Mutational analysis of a nanobody designed against a DUF6922 domain-containing protein

The target was a DUF6922 domain-containing protein from Bacillota.

Target sequence: MKKTIPERFKIYFWDVNIDEIDLEKHKRFVIERILNYGDHQALFWLKENYDETMIKEAVKKSRNLTRKTARFWQAYFNLSEEEMRCFTKF

Starting nanobody, numbered sequentially along the chain: EVQLVESGGGLVQTGDSLRLSCAASGSTLPILASAWFRQAPGKQRELVARVFSSGSTKYADFAKVRFTISRDTAKQTVYLQMSSLRPEDTAVYYCAVRIEERIYWGQGTQVTVSS

The predicted pose of the binder on its target:
Amino acid sequence: MKKTIPERFKIYFWDVNIDEIDLEKHKRFVIERILNYGDHQALFWLKENYDETMIKEAVKKSRNLTRKTARFWQAYFNLSEEEMRCFTKF
Amino acid sequence: EVQLVESGGGLVQTGDSLRLSCAASGSTLPILASAWFRQAPGKQRELVARVFSSGSTKYADFAKVRFTISRDTAKQTVYLQMSSLRPEDTAVYYCAVRIEERIYWGQGTQVTVSS
């Protein structure tokens, strides 16, 4: 079955055609957006749909996290700056 | 760094019109999408209208007839023309823009509509 983004969280995706978002195909984008801009209910929903390994990989590989988001999740996952693309130039 | 400054809010009467402006500064990169949101006391922030760089728009149901979102790309400015204002339109109005992969928010402008 195809899961969709709940109505109350669609506000975080106002800048795209939401019907085109697939939770499997676009998982990096969905994770990044919720980590950057979602409230705690959106984060709870995110954790129900993506396991912690997937979220950790998004944190490590994303270049699109805000500074606040990147620092929070760096501490949460106990990551070095070298492990995170947000903090490397390459 | 990108900064958004909203203006045009204020106290008006039922039936009045207002034009909100949101000027983006700190970047010469194109704005890929723009939106207006509003938040009334005790309510969650809600989308009023958005516009893509393609020109495609979307409006909340309460805004479809009475409000128009537009933009001036040369000025990096997005507008919300509000007409036939009602007391229930009272809220802080926020603009948002997407530049590259990031979303930027303004600090908001108060609109108060008296009966």

All structures and binding effects described here were predicted by computation rather than measured.

Step 1. With Ile103→Phe in place, predicted binding stayed level. In the nanobody's CDR3, Ile103 had rested against the target's Trp14, Arg33 and Tyr37, with a backbone hydrogen bond to Tyr37. Phenylalanine kept all of these and also reached target Asp15, while the binder's Arg98 came against Trp14. The site appeared to have room for a ring, but the parent sequence (the best design so far) was retained.

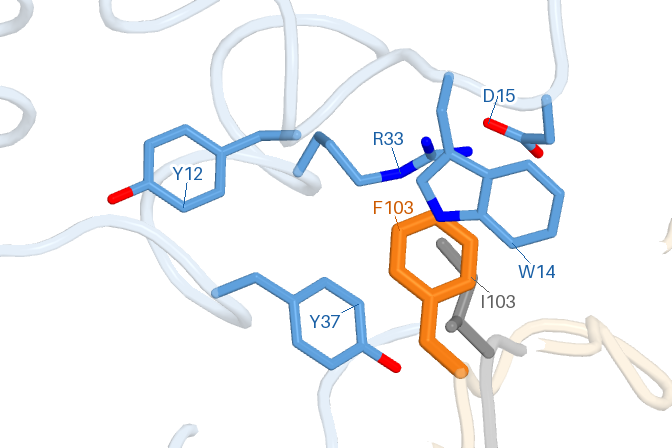
Ile103→Phe among target Tyr12, Trp14, Asp15, Arg33 and Tyr37, with the old side chain gray, the new one orange and target residues blue. Only one of the repeated predictions is pictured each time, with dashes for its possible hydrogen bonds; some don't hold up in repeat predictions, and the text doesn't count them.

Step 2. Variant Arg98→Glu + Ile103→Tyr was modelled as a severely compromised binder, for which no reliable complex emerged. Arg98, in CDR3, had formed a salt bridge with target Asp15, although it also lay near the like-charged target Arg33. Glutamate would set a negative charge against that aspartate, a plausible cause of the loss, but the tyrosine's contribution could not be separated.

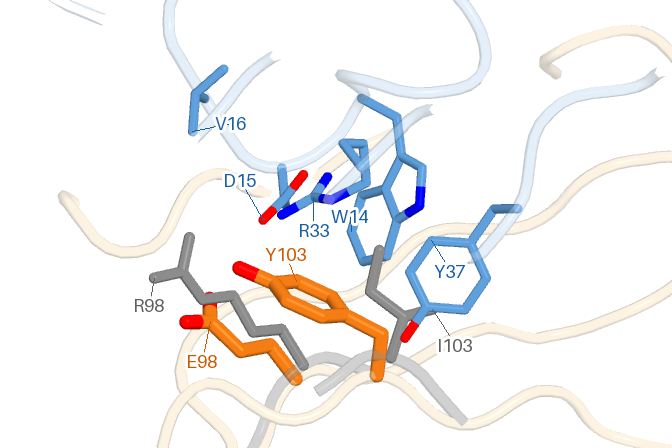
Arg98→Glu + Ile103→Tyr laid onto the parent's pose, with target Trp14, Asp15, Val16, Arg33 and Tyr37.

Step 3. There was reason to expect that Ser34→Leu + Phe52→Trp would make binding neither stronger nor weaker. CDR1 position 34 only grazed target Trp14 with either side chain. In CDR2, Phe52 had covered target Asp15, Val16 and Asn17, whereas tryptophan touched only Asp15 and hydrogen-bonded to its backbone. The binder's Trp105 gained contact with Trp14 and its Ala33 left Asp15, so gains and losses may have cancelled.

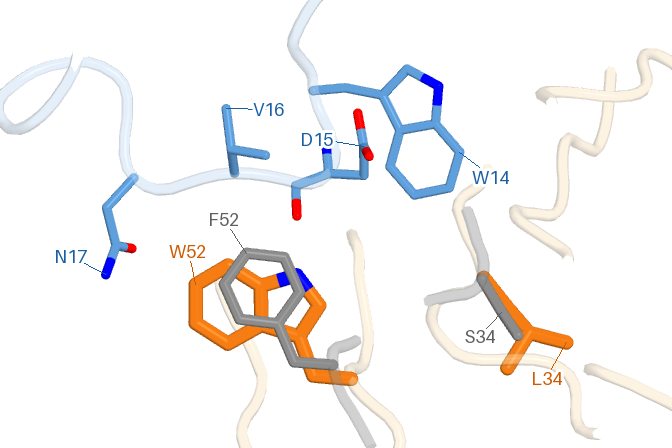
Ser34→Leu + Phe52→Trp beside target Trp14, Asp15, Val16 and Asn17.

Step 4. The effect of Ser34→Ile + Ala35→Leu was to lower predicted affinity sharply, leaving the binder without a dependable placement. Ala35, in CDR1, had held its methyl group directly against target Trp14. A leucine there might crowd the indole ring, although the accompanying isoleucine could also have contributed.

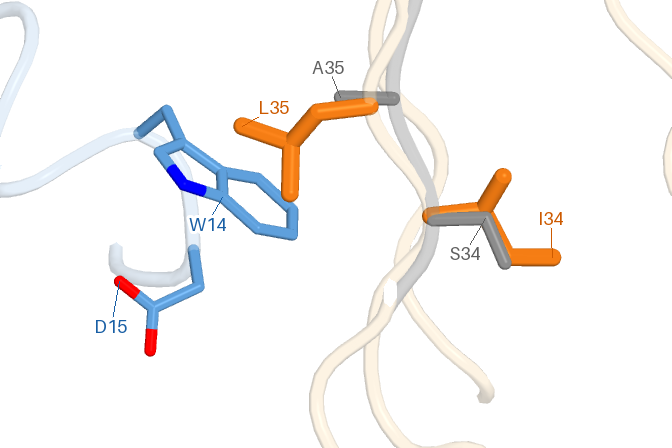
Ser34→Ile + Ala35→Leu laid onto the parent's pose, with target Trp14 and Asp15.

Step 5. Judged against the parent sequence, Ile103→Met conferred no change in predicted binding. Methionine reproduced the isoleucine's contacts with target Trp14, Arg33 and Tyr37, including the backbone hydrogen bond. In this background a flexible hydrophobic chain seemed to serve as well as a branched one, and the parent sequence stood.

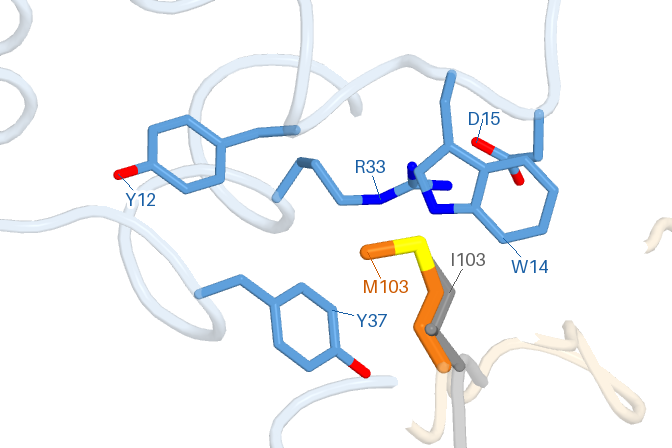
Ile103→Met with target Tyr12, Trp14, Asp15, Arg33 and Tyr37.

Step 6. With Val97→Ile in place, computed binding remained about the same. Both residues at this CDR3 position made only glancing contact with target Trp14, so the added carbon presumably found little to engage. The mutation was not kept.

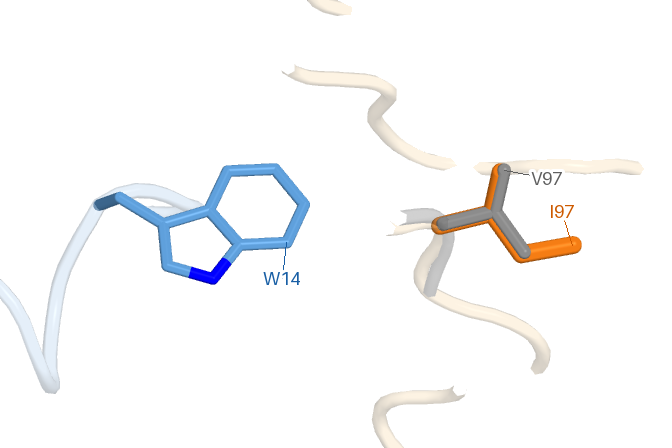
Val97→Ile near target Trp14.

Step 7. Variant Arg102→Leu behaved in the predictions as an improved binder. The CDR3 arginine had lain against target Thr66, and the leucine settled instead against Asn64 in the same loop. A shorter, uncharged side chain may have been easier to accommodate there, although this small shift in contacts did not fully explain the gain. The variant became the parent sequence.

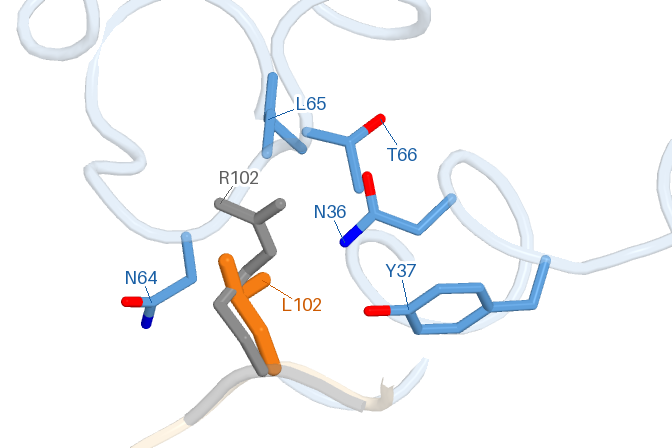
Arg102→Leu with target Asn36, Tyr37, Asn64, Leu65 and Thr66.

Step 8. There was reason to expect that Phe52→Leu would leave the strength of binding essentially unaltered. In the new parent, Phe52 touched target Asp15 and Val16. Leucine retained only Asp15, and the binder's Ile103 lost a contact it had acquired with that aspartate. An aromatic ring at position 52 thus seemed dispensable, but the mutation was not adopted at this step.

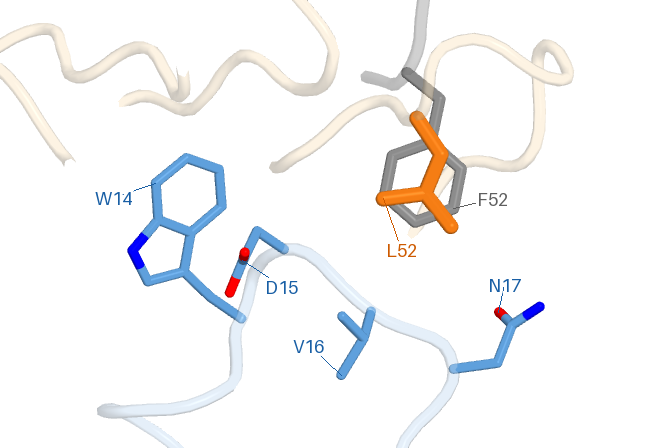
Phe52→Leu beside target Trp14, Asp15, Val16 and Asn17.

Step 9. The mutation Arg50→Thr kept predicted affinity unchanged. Arg50, in CDR2, had donated a hydrogen bond to the backbone of target Trp14. Threonine instead packed against that residue, as did the binder's Leu47, while the binder's Phe52 and Ile103 drew away from target Val16 and Asp15, respectively. The new packing may have offset these losses. Arg50 was retained.

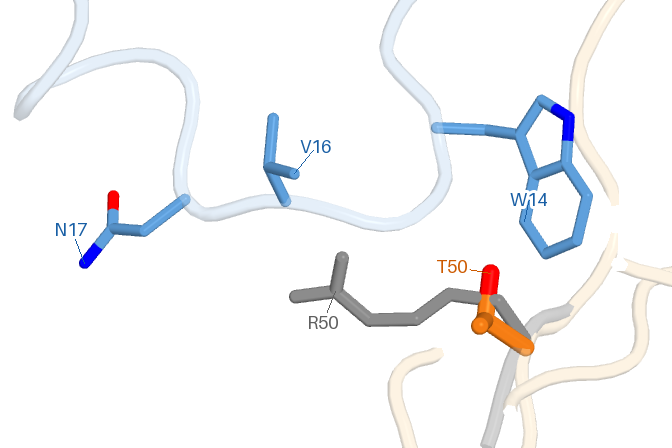
Arg50→Thr with target Trp14, Val16 and Asn17.

Step 10. Relative to the parent sequence, Ile103→Glu conferred greatly diminished binding in the model, and no convincing complex was obtained. The isoleucine had been nestled among target Trp14, Asp15, Arg33 and Tyr37. Burying a carboxylate between aromatic residues and beside an aspartate would probably cost more than any pairing with Arg33 could repay.

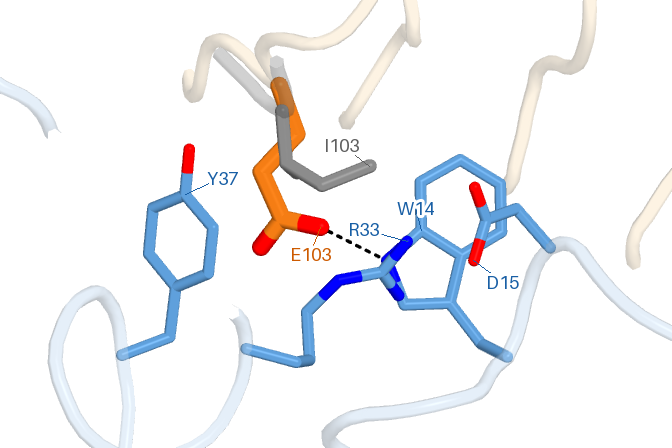
Ile103→Glu with target Trp14, Asp15, Arg33 and Tyr37.

Step 11. With Ala35→Met in place, predicted binding fell steeply and the binder's orientation became uncertain. Here the alanine facing target Trp14 was the only residue changed. Even a flexible hydrophobic replacement was not tolerated, which suggested that the small size of Ala35 provided space for the target's indole, in keeping with step 4.

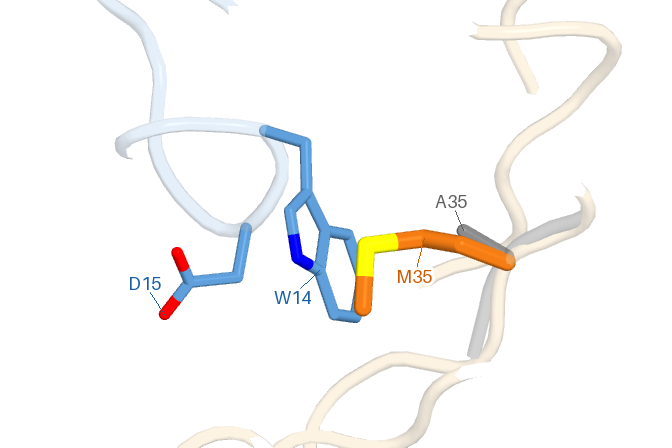
Ala35→Met laid onto the parent's pose, with target Trp14 and Asp15.

Step 12. Variant Arg98→Pro was predicted to be a far poorer binder and could not be positioned with confidence. Proline could not form the arginine's salt bridge with target Asp15, and it would also constrain the CDR3 backbone. Either effect might have been responsible, though loss of the salt bridge was a feature shared with step 2.

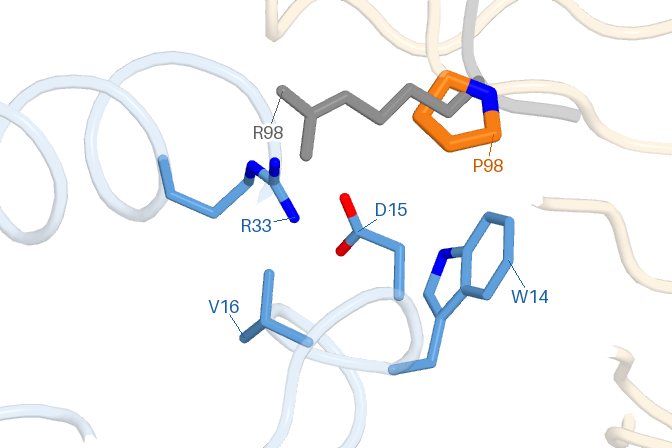
Arg98→Pro with target Trp14, Asp15, Val16 and Arg33.

Step 13. There was reason to expect that Phe52→Leu + Ile103→Phe would make binding stronger. Leu52 kept target Asp15 but released Val16, and Phe103 preserved the contacts with target Trp14, Asp15, Arg33 and Tyr37. Elsewhere in the binder, Arg50 came against Trp14 and Trp105 against Tyr37, while Ala96 left Trp14. Each mutation had been neutral alone, the phenylalanine in an earlier parent, so the gain may have reflected a joint resettling around the target's aromatic residues. Both were carried forward.

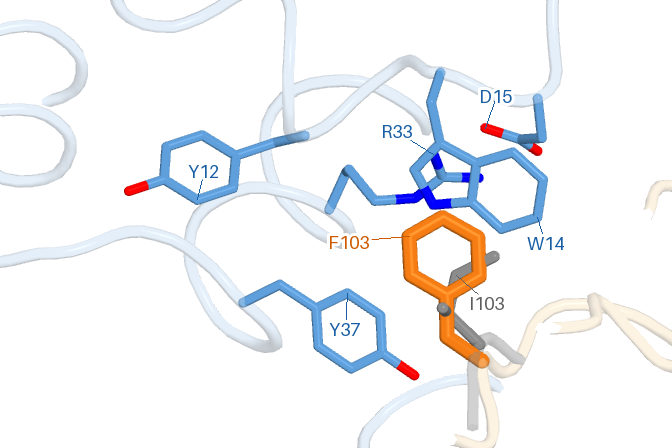
Ile103→Phe, one of the step's two mutations, with target Tyr12, Trp14, Asp15, Arg33 and Tyr37.

Step 14. The effect of Glu101→Met was to raise predicted affinity. The CDR3 glutamate had touched only target Asn64, whereas methionine also reached Phe29 in a target helix. A nonpolar, sulfur-containing chain suits an aromatic surface better than a carboxylate does, which probably accounted for some of the benefit. The binder's Arg50 also gained a hydrogen bond to the backbone of target Val16. This variant became the parent sequence.

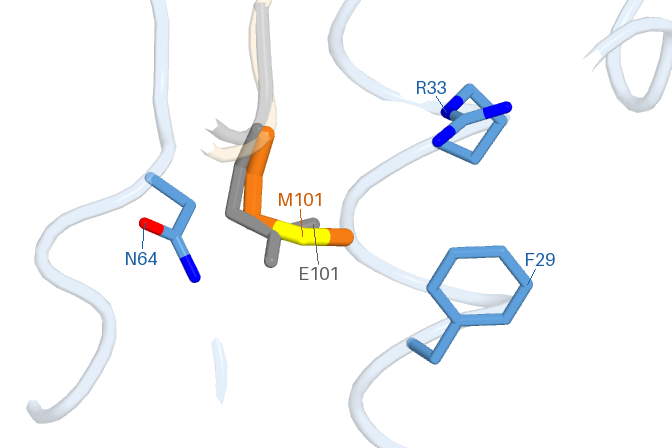
Glu101→Met with target Phe29, Arg33 and Asn64.

Step 15. Compared with the parent sequence, Arg50→Ser + Leu102→Ser conferred much weaker predicted binding. Arg50 by then packed against target Trp14 and hydrogen-bonded to Asn17 and to the backbones of Trp14 and Val16. Serine kept only the bond to Trp14, and new contacts from the binder's Lys58 (to the Val16 backbone) and Ala96 (to Trp14) evidently did not compensate. Leu102 had merely brushed target Asn36, Tyr37, Asn64 and Thr66, and Ser102 brushed only Tyr37. The loss could not be assigned to either mutation, particularly as Thr50 had been tolerated when Arg50 was less engaged.

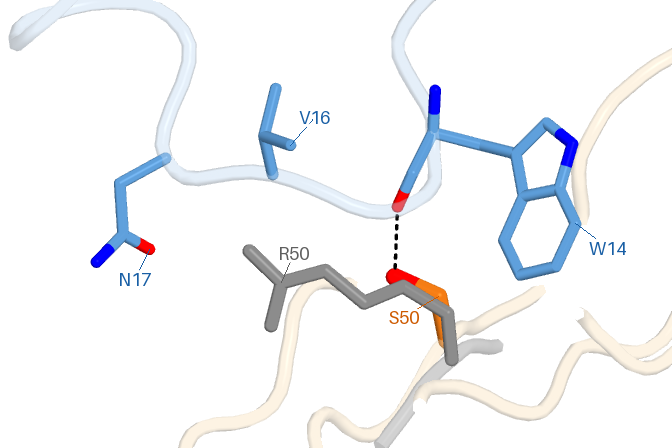
Arg50→Ser, one of the step's two mutations, with target Trp14, Val16 and Asn17.

Step 16. With Ser56→Ile in place, modelled binding held level. The CDR2 serine had just reached target Asn17, and isoleucine made no consistent contact. The binder's Leu52 extended to target Val16 and Asn17, and its Ser53 formed a main-chain hydrogen bond with Asp15. Against this, its Leu47 left Trp14 and its Arg50 lost the bond to Asn17. The exchanges appeared to balance, and Ser56 was kept.

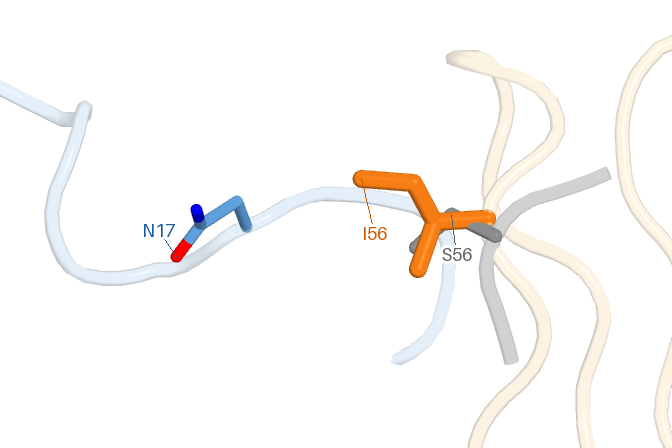
Ser56→Ile near target Asn17.

Step 17. Variant Phe103→Met behaved as a weaker binder in the predictions and was discarded. Methionine retained target Trp14, Arg33 and Tyr37, with the backbone hydrogen bond, but did not reach Asp15. The binder's Arg50 also lost its bond to target Val16. Methionine had matched isoleucine in step 5, but the ring seemed to fill the site more completely in this later background.

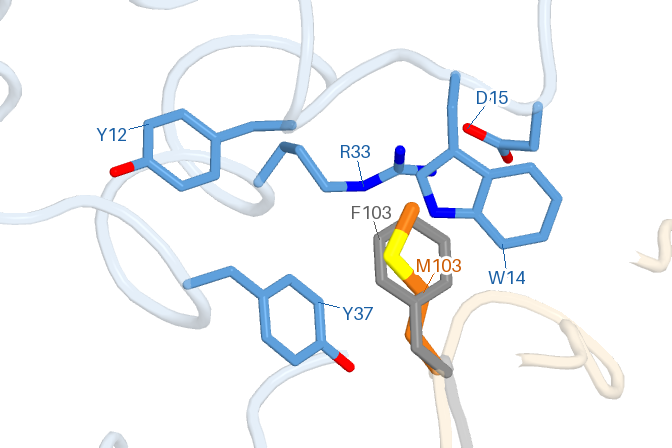
Phe103→Met with target Tyr12, Trp14, Asp15, Arg33 and Tyr37.

Step 18. There was reason to expect that Ser34→Thr + Ala35→Met would make binding far weaker, and no trustworthy complex was found. Ser34 had lain at the margin of target Trp14, with Ala35 directly against it. Since Met35 alone had produced the same result in step 11, crowding of the indole was the likeliest explanation.

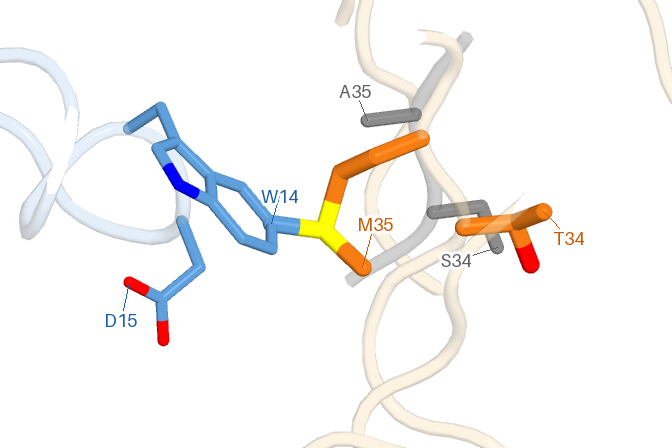
Ser34→Thr + Ala35→Met with target Trp14 and Asp15.

The best design overall was that of step 14, which carried Phe52→Leu + Glu101→Met + Arg102→Leu + Ile103→Phe. Its interface was modelled with confidence, and it was predicted to bind far better than the starting nanobody.

Final sequence: EVQLVESGGGLVQTGDSLRLSCAASGSTLPILASAWFRQAPGKQRELVARVLSSGSTKYADFAKVRFTISRDTAKQTVYLQMSSLRPEDTAVYYCAVRIEMLFYWGQGTQVTVSS

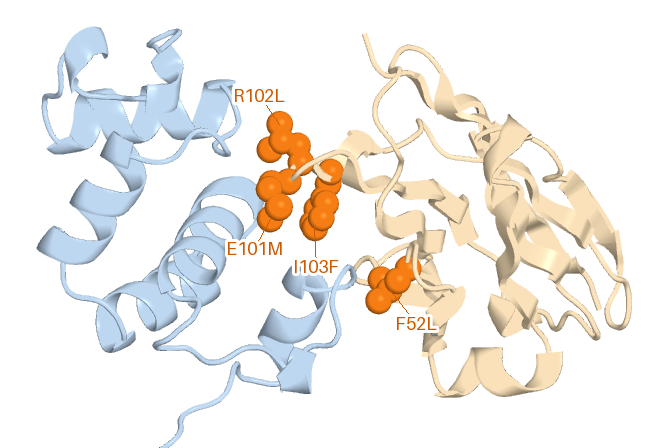
The final complex, with the target pale blue, the binder pale orange and side chains that differ from the start shown as orange spheres.

Taken together, the predictions favored a binder built around the target's Trp14 and Asp15. Trp14 was surrounded by the binder's Ala33, Ala35, Phe37, Leu47, Arg50 and Phe103, with Phe37 also touching target Ile11. Position 35 needed to stay small, and position 98 was best left as an arginine paired with Asp15. Position 103 called for a hydrophobic side chain against target Trp14, Arg33 and Tyr37, preferably phenylalanine in the final background, with the binder's Trp105 also covering Tyr37.

Around this core, the predictions favored methionine at binder position 101 against target Phe29, and leucine over arginine at 102, despite its slight contact. Arg50 supplied hydrogen bonds along the target's loop from Trp14 to Asn17, although threonine had sufficed earlier. Leucine at 52 was favored together with Phe103, and the single mutations at 56 and 97 made little difference. The changes to avoid were added bulk at 35, a negative charge at 103, replacement of Arg98, and simultaneous shortening of positions 50 and 102 to serine.